Interviewer: What is the target, and where does the binder sit?

Designer: It is a glutaredoxin domain-containing protein from Cyclophyllidea tapeworms. The site spans helices, a strand and a loop, and the binder is an antibody Fv.

Interviewer: The target sequence is: MDSRSFIEAKIAQRPILLIGKAYDPLSREVAQYLKNLDLNKGHNNIFEELYIDQRQDVSVIDTYIYHKWLTKCRTVPHLFIRGEYIAGGMDLIWLLRKGVLRKLLTNQCIC

The starting antibody is: VH: EVQLVESGGGLVQPGGSLRLSCAASGFTIYWYNNNWVRQAPGKGLEWVSYIARFDGDTYYADSVKGRFTISRDNAKNSLYLQMNSLRAEDTAVYYCARSSGGFRLNRRSGTLDYWGQGTLVTVSS VL: DIVMTQSPLSLPVTPGEPASISCRSSQSLINSDGENELDWYLQKPGQSPQLLIYLASNQYSGVPDRFSGSGSGTDFTLKISRVEAEDVGVYYCMQGLSPPTFGQGTRLEIK

Structure prediction before any mutation:
Amino acid sequence: MDSRSFIEAKIAQRPILLIGKAYDPLSREVAQYLKNLDLNKGHNNIFEELYIDQRQDVSVIDTYIYHKWLTKCRTVPHLFIRGEYIAGGMDLIWLLRKGVLRKLLTNQCIC
Amino acid sequence: EVQLVESGGGLVQPGGSLRLSCAASGFTIYWYNNNWVRQAPGKGLEWVSYIARFDGDTYYADSVKGRFTISRDNAKNSLYLQMNSLRAEDTAVYYCARSSGGFRLNRRSGTLDYWGQGTLVTVSS
Amino acid sequence: DIVMTQSPLSLPVTPGEPASISCRSSQSLINSDGENELDWYLQKPGQSPQLLIYLASNQYSGVPDRFSGSGSGTDFTLKISRVEAEDVGVYYCMQGLSPPTFGQGTRLEIK
Repeated sequence: MDSRSFIEAKIAQRPILLIGKAYDPLSREVAQYLKNLDLNKGHNNIFEELYIDQRQDVSVIDTYIYHKWLTKCRTVPHLFIRGEYIAGGMDLIWLLRKGVLRKLLTNQCIC
Repeated sequence: EVQLVESGGGLVQPGGSLRLSCAASGFTIYWYNNNWVRQAPGKGLEWVSYIARFDGDTYYADSVKGRFTISRDNAKNSLYLQMNSLRAEDTAVYYCARSSGGFRLNRRSGTLDYWGQGTLVTVSS
Repeated sequence: DIVMTQSPLSLPVTPGEPASISCRSSQSLINSDGENELDWYLQKPGQSPQLLIYLASNQYSGVPDRFSGSGSGTDFTLKISRVEAEDVGVYYCMQGLSPPTFGQGTRLEIK
């Protein structure tokens, strides 16, 4: 499976996907917030974290996301909800810190 | 595949009203800023309005403020432009267009990555 | 409003030759993240506009490699390394700061 197909499969696989880099403090902040929501409780596989910084194809993945969703180059994290790109980098941190992300998750009835 | 399809254009007299619709498919309009852009016959592109993703804040070009209203219906996945007090200079093809990228409080409009086919509005006596 | 000025307004080109289109803004387009909020669109005859280049220099997915963008601040350039017949149309630059504004357009024609 090529890098592009792999990423699309991950985006489709779970209602919430966070793509990040393990060394990145912004990626960790968003990941911790989402983990604290305990979304995978019971039988539901709602939330997945995907860290790309140790992958051989990290540059291909960065470039793919950058061009497809018109992001900033190599910016992480990236959040997808139900296959839709929501935000990345500082945009995503802003959504989190202003409480907009919580409203968004509630509005989408993420169960 | 992402598609945007405008409708509701036609001939209208000055001072009249018209409502344009844009049916979106292949994406959910709630997640994106969505825009109206117009092009007078033989002229360049002019941005008209956008409605922001999520909270739905609205923005207008000075030329249409107070006369045009952008709105959306998330259940129908559709964008609308209510045009009142129409003038001859409003004659144009009207496109709906989706914004992607840079959605910050700094009021970035985003990049217009998908456009509809356009609908013609003619304002004439 | 930020005024966008394109030159030339008409650009006849021999197929296979390079083309260059200039776009100048009345104020800097560098946003708070250091990116230039400048996009390039092509409107082919009888068609809707289509995205070519975003944030000054990033090639949109599916756009041929012969298209490239450059510049920063107030001065931007779109280059076509070898013009093909399918490149005929009107090229617009657009600044993405609020409120968005377009250049006047550059009509590219085959000699």

How should I read the results?

Designer: All structures and effects on binding are model predictions, untested by experiment. Numbering runs sequentially along each chain. Each candidate is built on and compared with the template, the best design so far.

Interviewer: What happens with heavy-chain Y32Q/R104L?

Designer: It ranks far higher and becomes the template. In CDR-H3, arginine sat near the like-charged target K72. Leucine instead packs against target D91, W94 and L95, with a backbone hydrogen bond to D91. Trading repulsion for hydrophobic packing probably helps, though Y32Q, which gives up a hydrogen bond to target E84, is not tested separately.

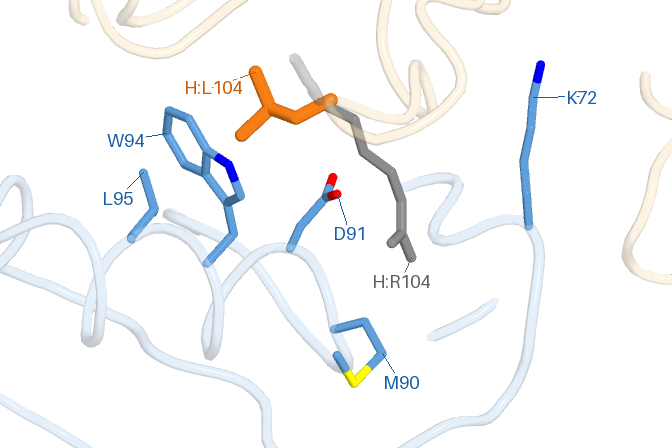
Heavy-chain R104L near target K72, D91, W94 and L95, with the old side chain gray, the new one orange and target residues blue. In every panel, a dashed line is a polar contact in that particular model; some don't hold up in repeat predictions, and the text doesn't count them.

Interviewer: And heavy-chain W31D/G101F?

Designer: This is far inferior by the score, with no reliable pose. The CDR-H1 tryptophan covered target I81, E84, I86, L104 and Q108, while the CDR-H3 glycine only grazed the target. Aspartate may suit that partly oily, acidic patch poorly, or phenylalanine may not fit.

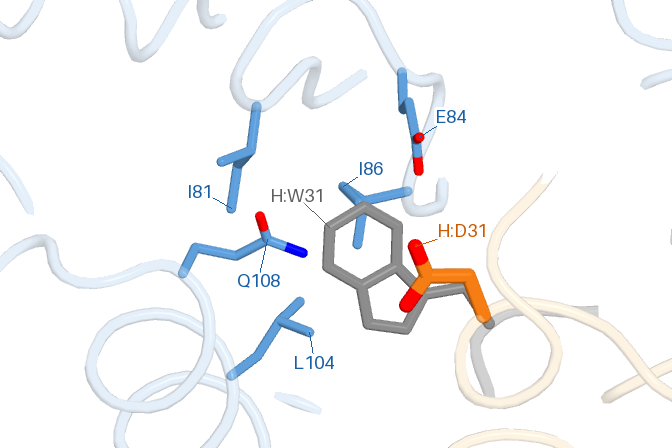
Heavy-chain W31D with target I81, E84, I86, L104 and Q108.

Interviewer: What about heavy-chain L105I with light-chain Y60H?

Designer: That ranks lower. Isoleucine keeps leucine's packing on target M90 and W94 and adds a backbone hydrogen bond to D91. However, the CDR-L2 histidine loses tyrosine's contact with target L70, and heavy-chain T111 loses a hydrogen bond to target K72. Those losses may outweigh the gain.

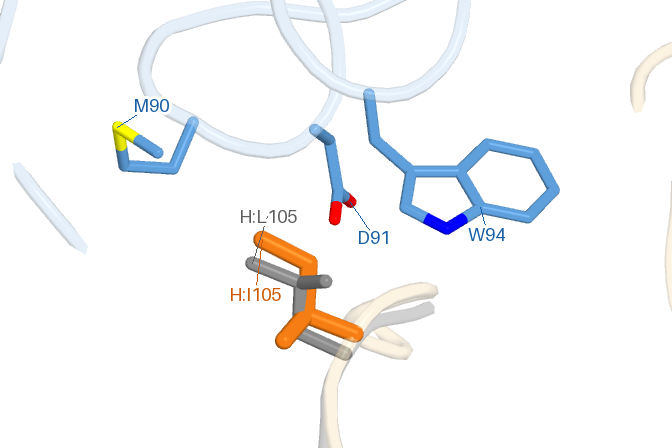
Heavy-chain L105I with target M90, D91 and W94.

Interviewer: How does heavy-chain W31Y/D55E/L105E fare?

Designer: It is superior by the score, so all three changes enter the template. In CDR-H2, aspartate made no lasting contact, whereas the longer glutamate reaches target V100 and forms a salt bridge with K103. That is a plausible source of the gain, though not isolated. Tyrosine retains contact with target E84, I86 and L104, and heavy-chain E105 keeps target W94 but loses M90.

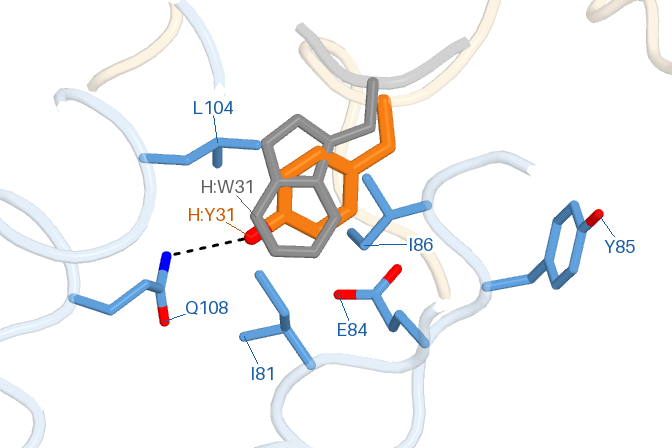
Heavy-chain W31Y with target I81, E84, I86, L104 and Q108.

Interviewer: Suppose we take heavy-chain Y31Q with light-chain L55M?

Designer: The pair ranks lower. Glutamine touches target I86 and hydrogen-bonds to Q108, but loses the ring's packing on E84 and L104. The CDR-L2 methionine rests against target K72 as leucine did, so the missing ring seems the likelier cause.

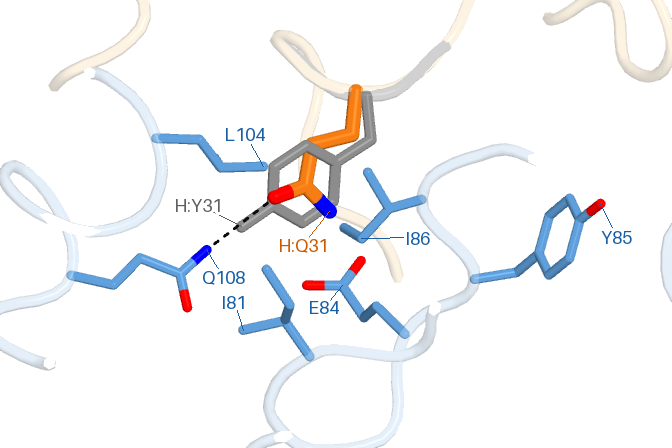
Heavy-chain Y31Q with target E84, I86, L104 and Q108.

Interviewer: And heavy-chain Y31L/E55W with light-chain E35I?

Designer: That candidate ranks far lower. Leucine keeps target E84 and I86 but misses L104. Tryptophan lies against target L95, K98 and V100, at the cost of the K103 salt bridge. The CDR-L1 isoleucine packs on target K72 but removes a nearby negative charge, and heavy-chain R108 now sits near that lysine. Poorer charge matching may outweigh the added packing.

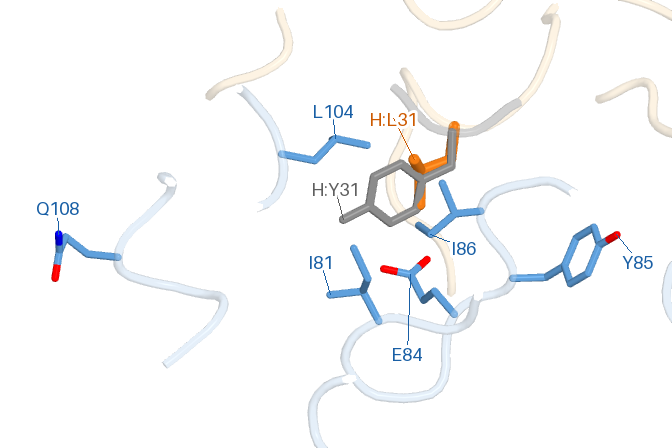
Heavy-chain Y31L with target E84, I86 and L104.

Interviewer: What does heavy-chain G101P with light-chain E37D do?

Designer: It is inferior by the score. Proline adds contact with target L70 and T71, but the shorter CDR-L1 aspartate loses glutamate's salt bridge to K72, which light-chain D33 takes up. Heavy-chain L104 also leaves target W94, perhaps because proline constrains CDR-H3.

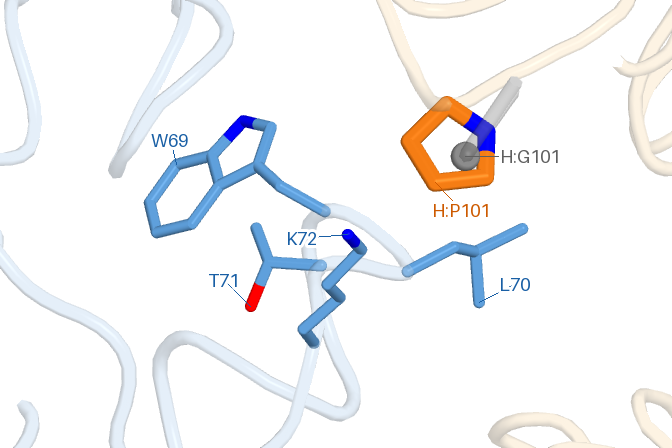
Heavy-chain G101P with target W69, L70, T71 and K72.

Interviewer: How about heavy-chain R53H/D113Y?

Designer: It ranks far below the template. The CDR-H2 arginine formed a salt bridge with target D91, while histidine, shorter and mostly neutral, makes no stable contact. Tyrosine meets target L70 as aspartate did, but other CDR-H3 contacts with L70, W94 and L95 disappear. Both the lost bridge and the rearranged packing could matter.

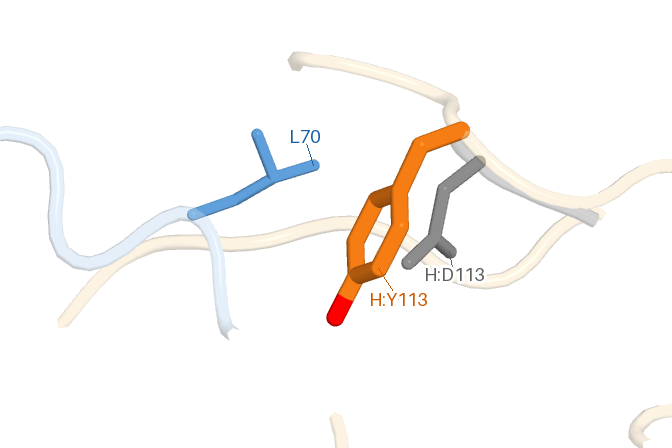
Heavy-chain D113Y with target L70.

Interviewer: And heavy-chain F27A/F103S?

Designer: It ranks about level, and the template stays. Before and after, position 27 in CDR-H1 only brushes target E84, and position 103 in CDR-H3 only brushes D91. Neither ring seems to contribute much at this interface.

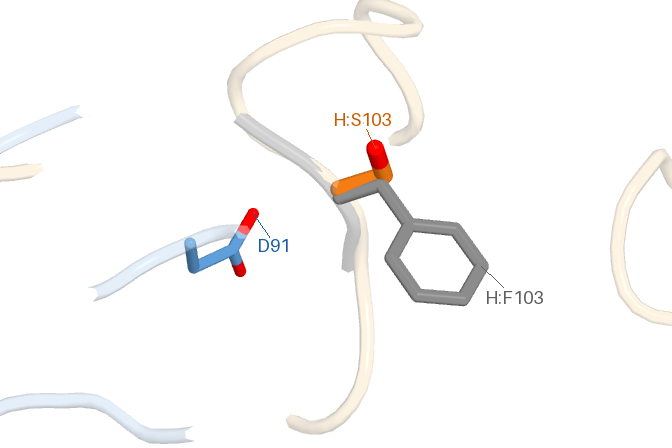
Heavy-chain F103S with target D91.

Interviewer: What comes of heavy-chain F54M/E55W?

Designer: By the score, it is far inferior. The CDR-H2 phenylalanine packed against target I86, L95 and V100, whereas methionine touches I86 and L104. Tryptophan covers target L95, V100 and L104, but again sacrifices the K103 salt bridge. Hydrophobic bulk apparently cannot replace this pairing of ring and acid.

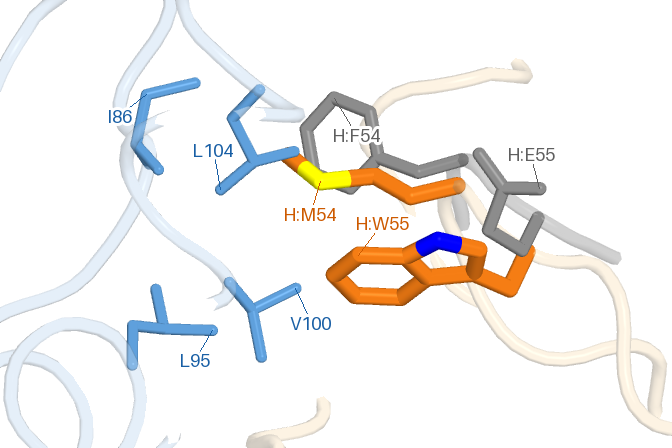
Heavy-chain F54M/E55W with target I86, L95, V100 and L104, the old binder laid onto the new pose.

Interviewer: What about heavy-chain R53I/L104I/D113E?

Designer: This one ranks lower. At 53, isoleucine gives up the salt bridge to target D91. At 104, it keeps only target W94, losing L95 and both the packing and hydrogen bond with D91, perhaps because it branches nearer the backbone than leucine. Glutamate preserves the contact with target L70, so the other two changes look more costly.

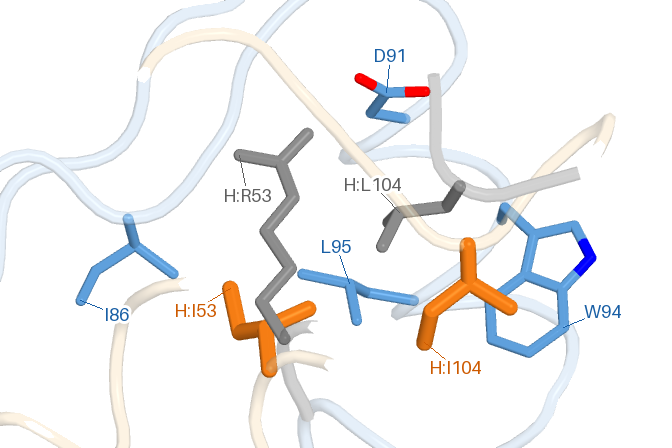
Heavy-chain L104I and R53I with target I86, D91, W94 and L95.

Interviewer: And heavy-chain S100R/G101A/G102Q?

Designer: The result is inferior by the score. Arginine adds target W69 to serine's L70 contact, glutamine hydrogen-bonds to the backbone of target T71, and alanine merely grazes D91. Meanwhile, heavy-chain L104 stops packing on target D91. Replacing the flexible glycines may disturb the loop, though the contacts alone don't settle it.

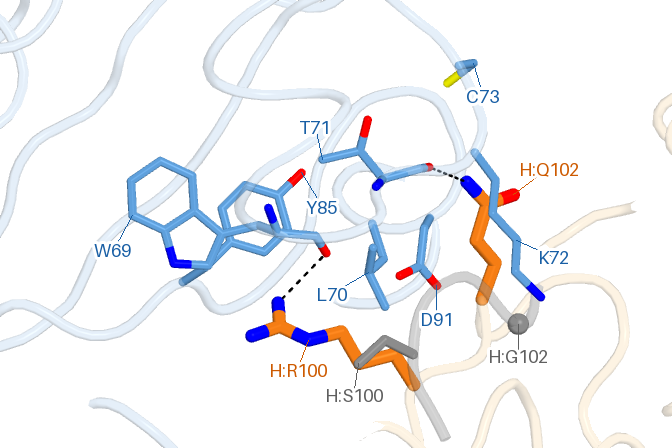
Heavy-chain S100R and G102Q with target W69, L70, T71 and D91.

Interviewer: How does heavy-chain T28H/L104F with light-chain D33T do?

Designer: It ranks far lower. In CDR-H1, histidine loses both the backbone and side-chain hydrogen bonds that threonine made to target E84. Phenylalanine keeps target L95 and the backbone bond to D91, but no longer packs on D91 or W94. The light-chain position is peripheral either way, so I suspect the heavy-chain changes.

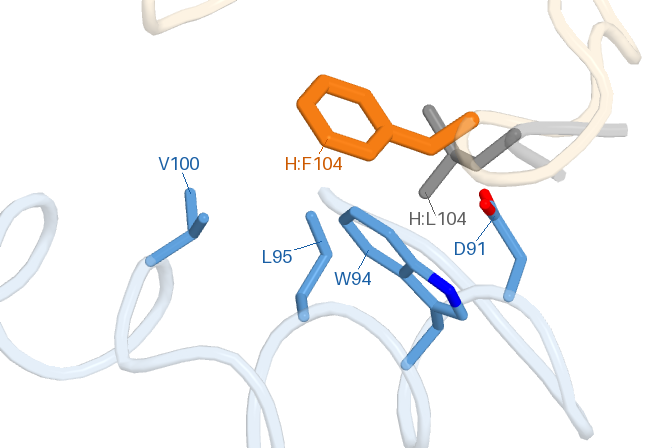
Heavy-chain L104F with target D91, W94, L95 and V100.

Interviewer: And heavy-chain T28D/E55Y?

Designer: It is far inferior by the score, and its placement is too uncertain to read contacts. The changes put an acid where threonine bonded to the acidic target E84, and remove the charge that paired with target K103. Either could be responsible.

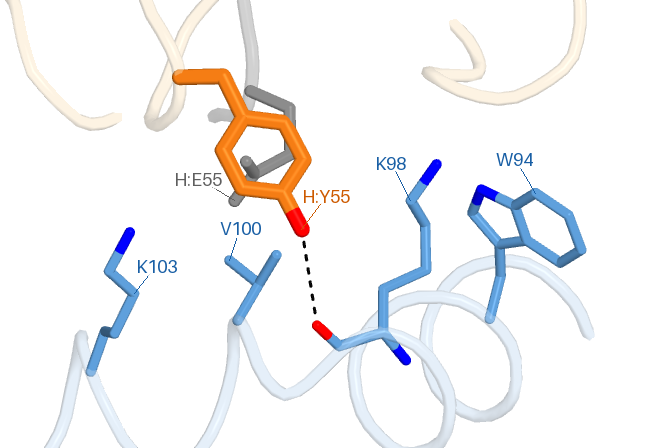
Heavy-chain E55Y with target W94, K98, V100 and K103.

Interviewer: What about heavy-chain F103S with light-chain L55V?

Designer: It ranks higher and becomes the template. Serine skims target D91 as phenylalanine did, and valine keeps leucine's contact with target K72. Light-chain E35 now packs on that lysine too, while heavy-chain D113 leaves target L70. Since F103S ranked level alongside F27A, the smaller valine may be helping around K72, but that remains an inference.

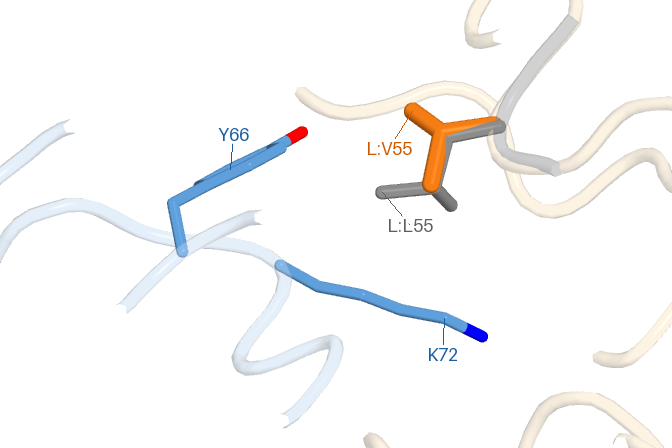
Light-chain L55V with target Y66 and K72.

Interviewer: Which design comes out best overall?

Designer: That last one, which ranks far higher than the start and has a confidently predicted interface. It carries heavy-chain W31Y/Y32Q/D55E/F103S/R104L/L105E and light-chain L55V.

Its sequence is: VH: EVQLVESGGGLVQPGGSLRLSCAASGFTIYYQNNNWVRQAPGKGLEWVSYIARFEGDTYYADSVKGRFTISRDNAKNSLYLQMNSLRAEDTAVYYCARSSGGSLENRRSGTLDYWGQGTLVTVSS VL: DIVMTQSPLSLPVTPGEPASISCRSSQSLINSDGENELDWYLQKPGQSPQLLIYVASNQYSGVPDRFSGSGSGTDFTLKISRVEAEDVGVYYCMQGLSPPTFGQGTRLEIK

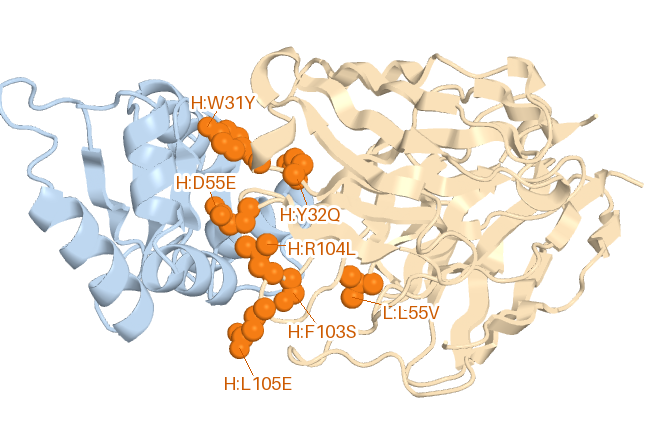
The whole final complex, with the target pale blue, the binder pale orange and side chains that differ from the start as orange spheres.

Interviewer: So what does this target want from a binder?

Designer: The predictions favor well-fitted hydrophobic side chains flanked by matching charges, though every change was judged in combination. In the heavy chain, that means leucine at 104 against target D91, W94 and L95, phenylalanine at 54 against I86, L95 and V100, and an aromatic ring at 31 against E84, I86 and L104. Heavy-chain T28 hydrogen-bonds to target E84, while heavy-chain R53 and E55 pair with target D91 and K103.

At the target's loop, they favor light-chain E37 and V55 beside K72, and light-chain Y54 against L70. They argue against positive charge near target K72, an acid facing target E84, aromatics in place of heavy-chain E55, and replacing the glycines at heavy-chain 101 and 102. Extra packing does not appear to repay a lost salt bridge.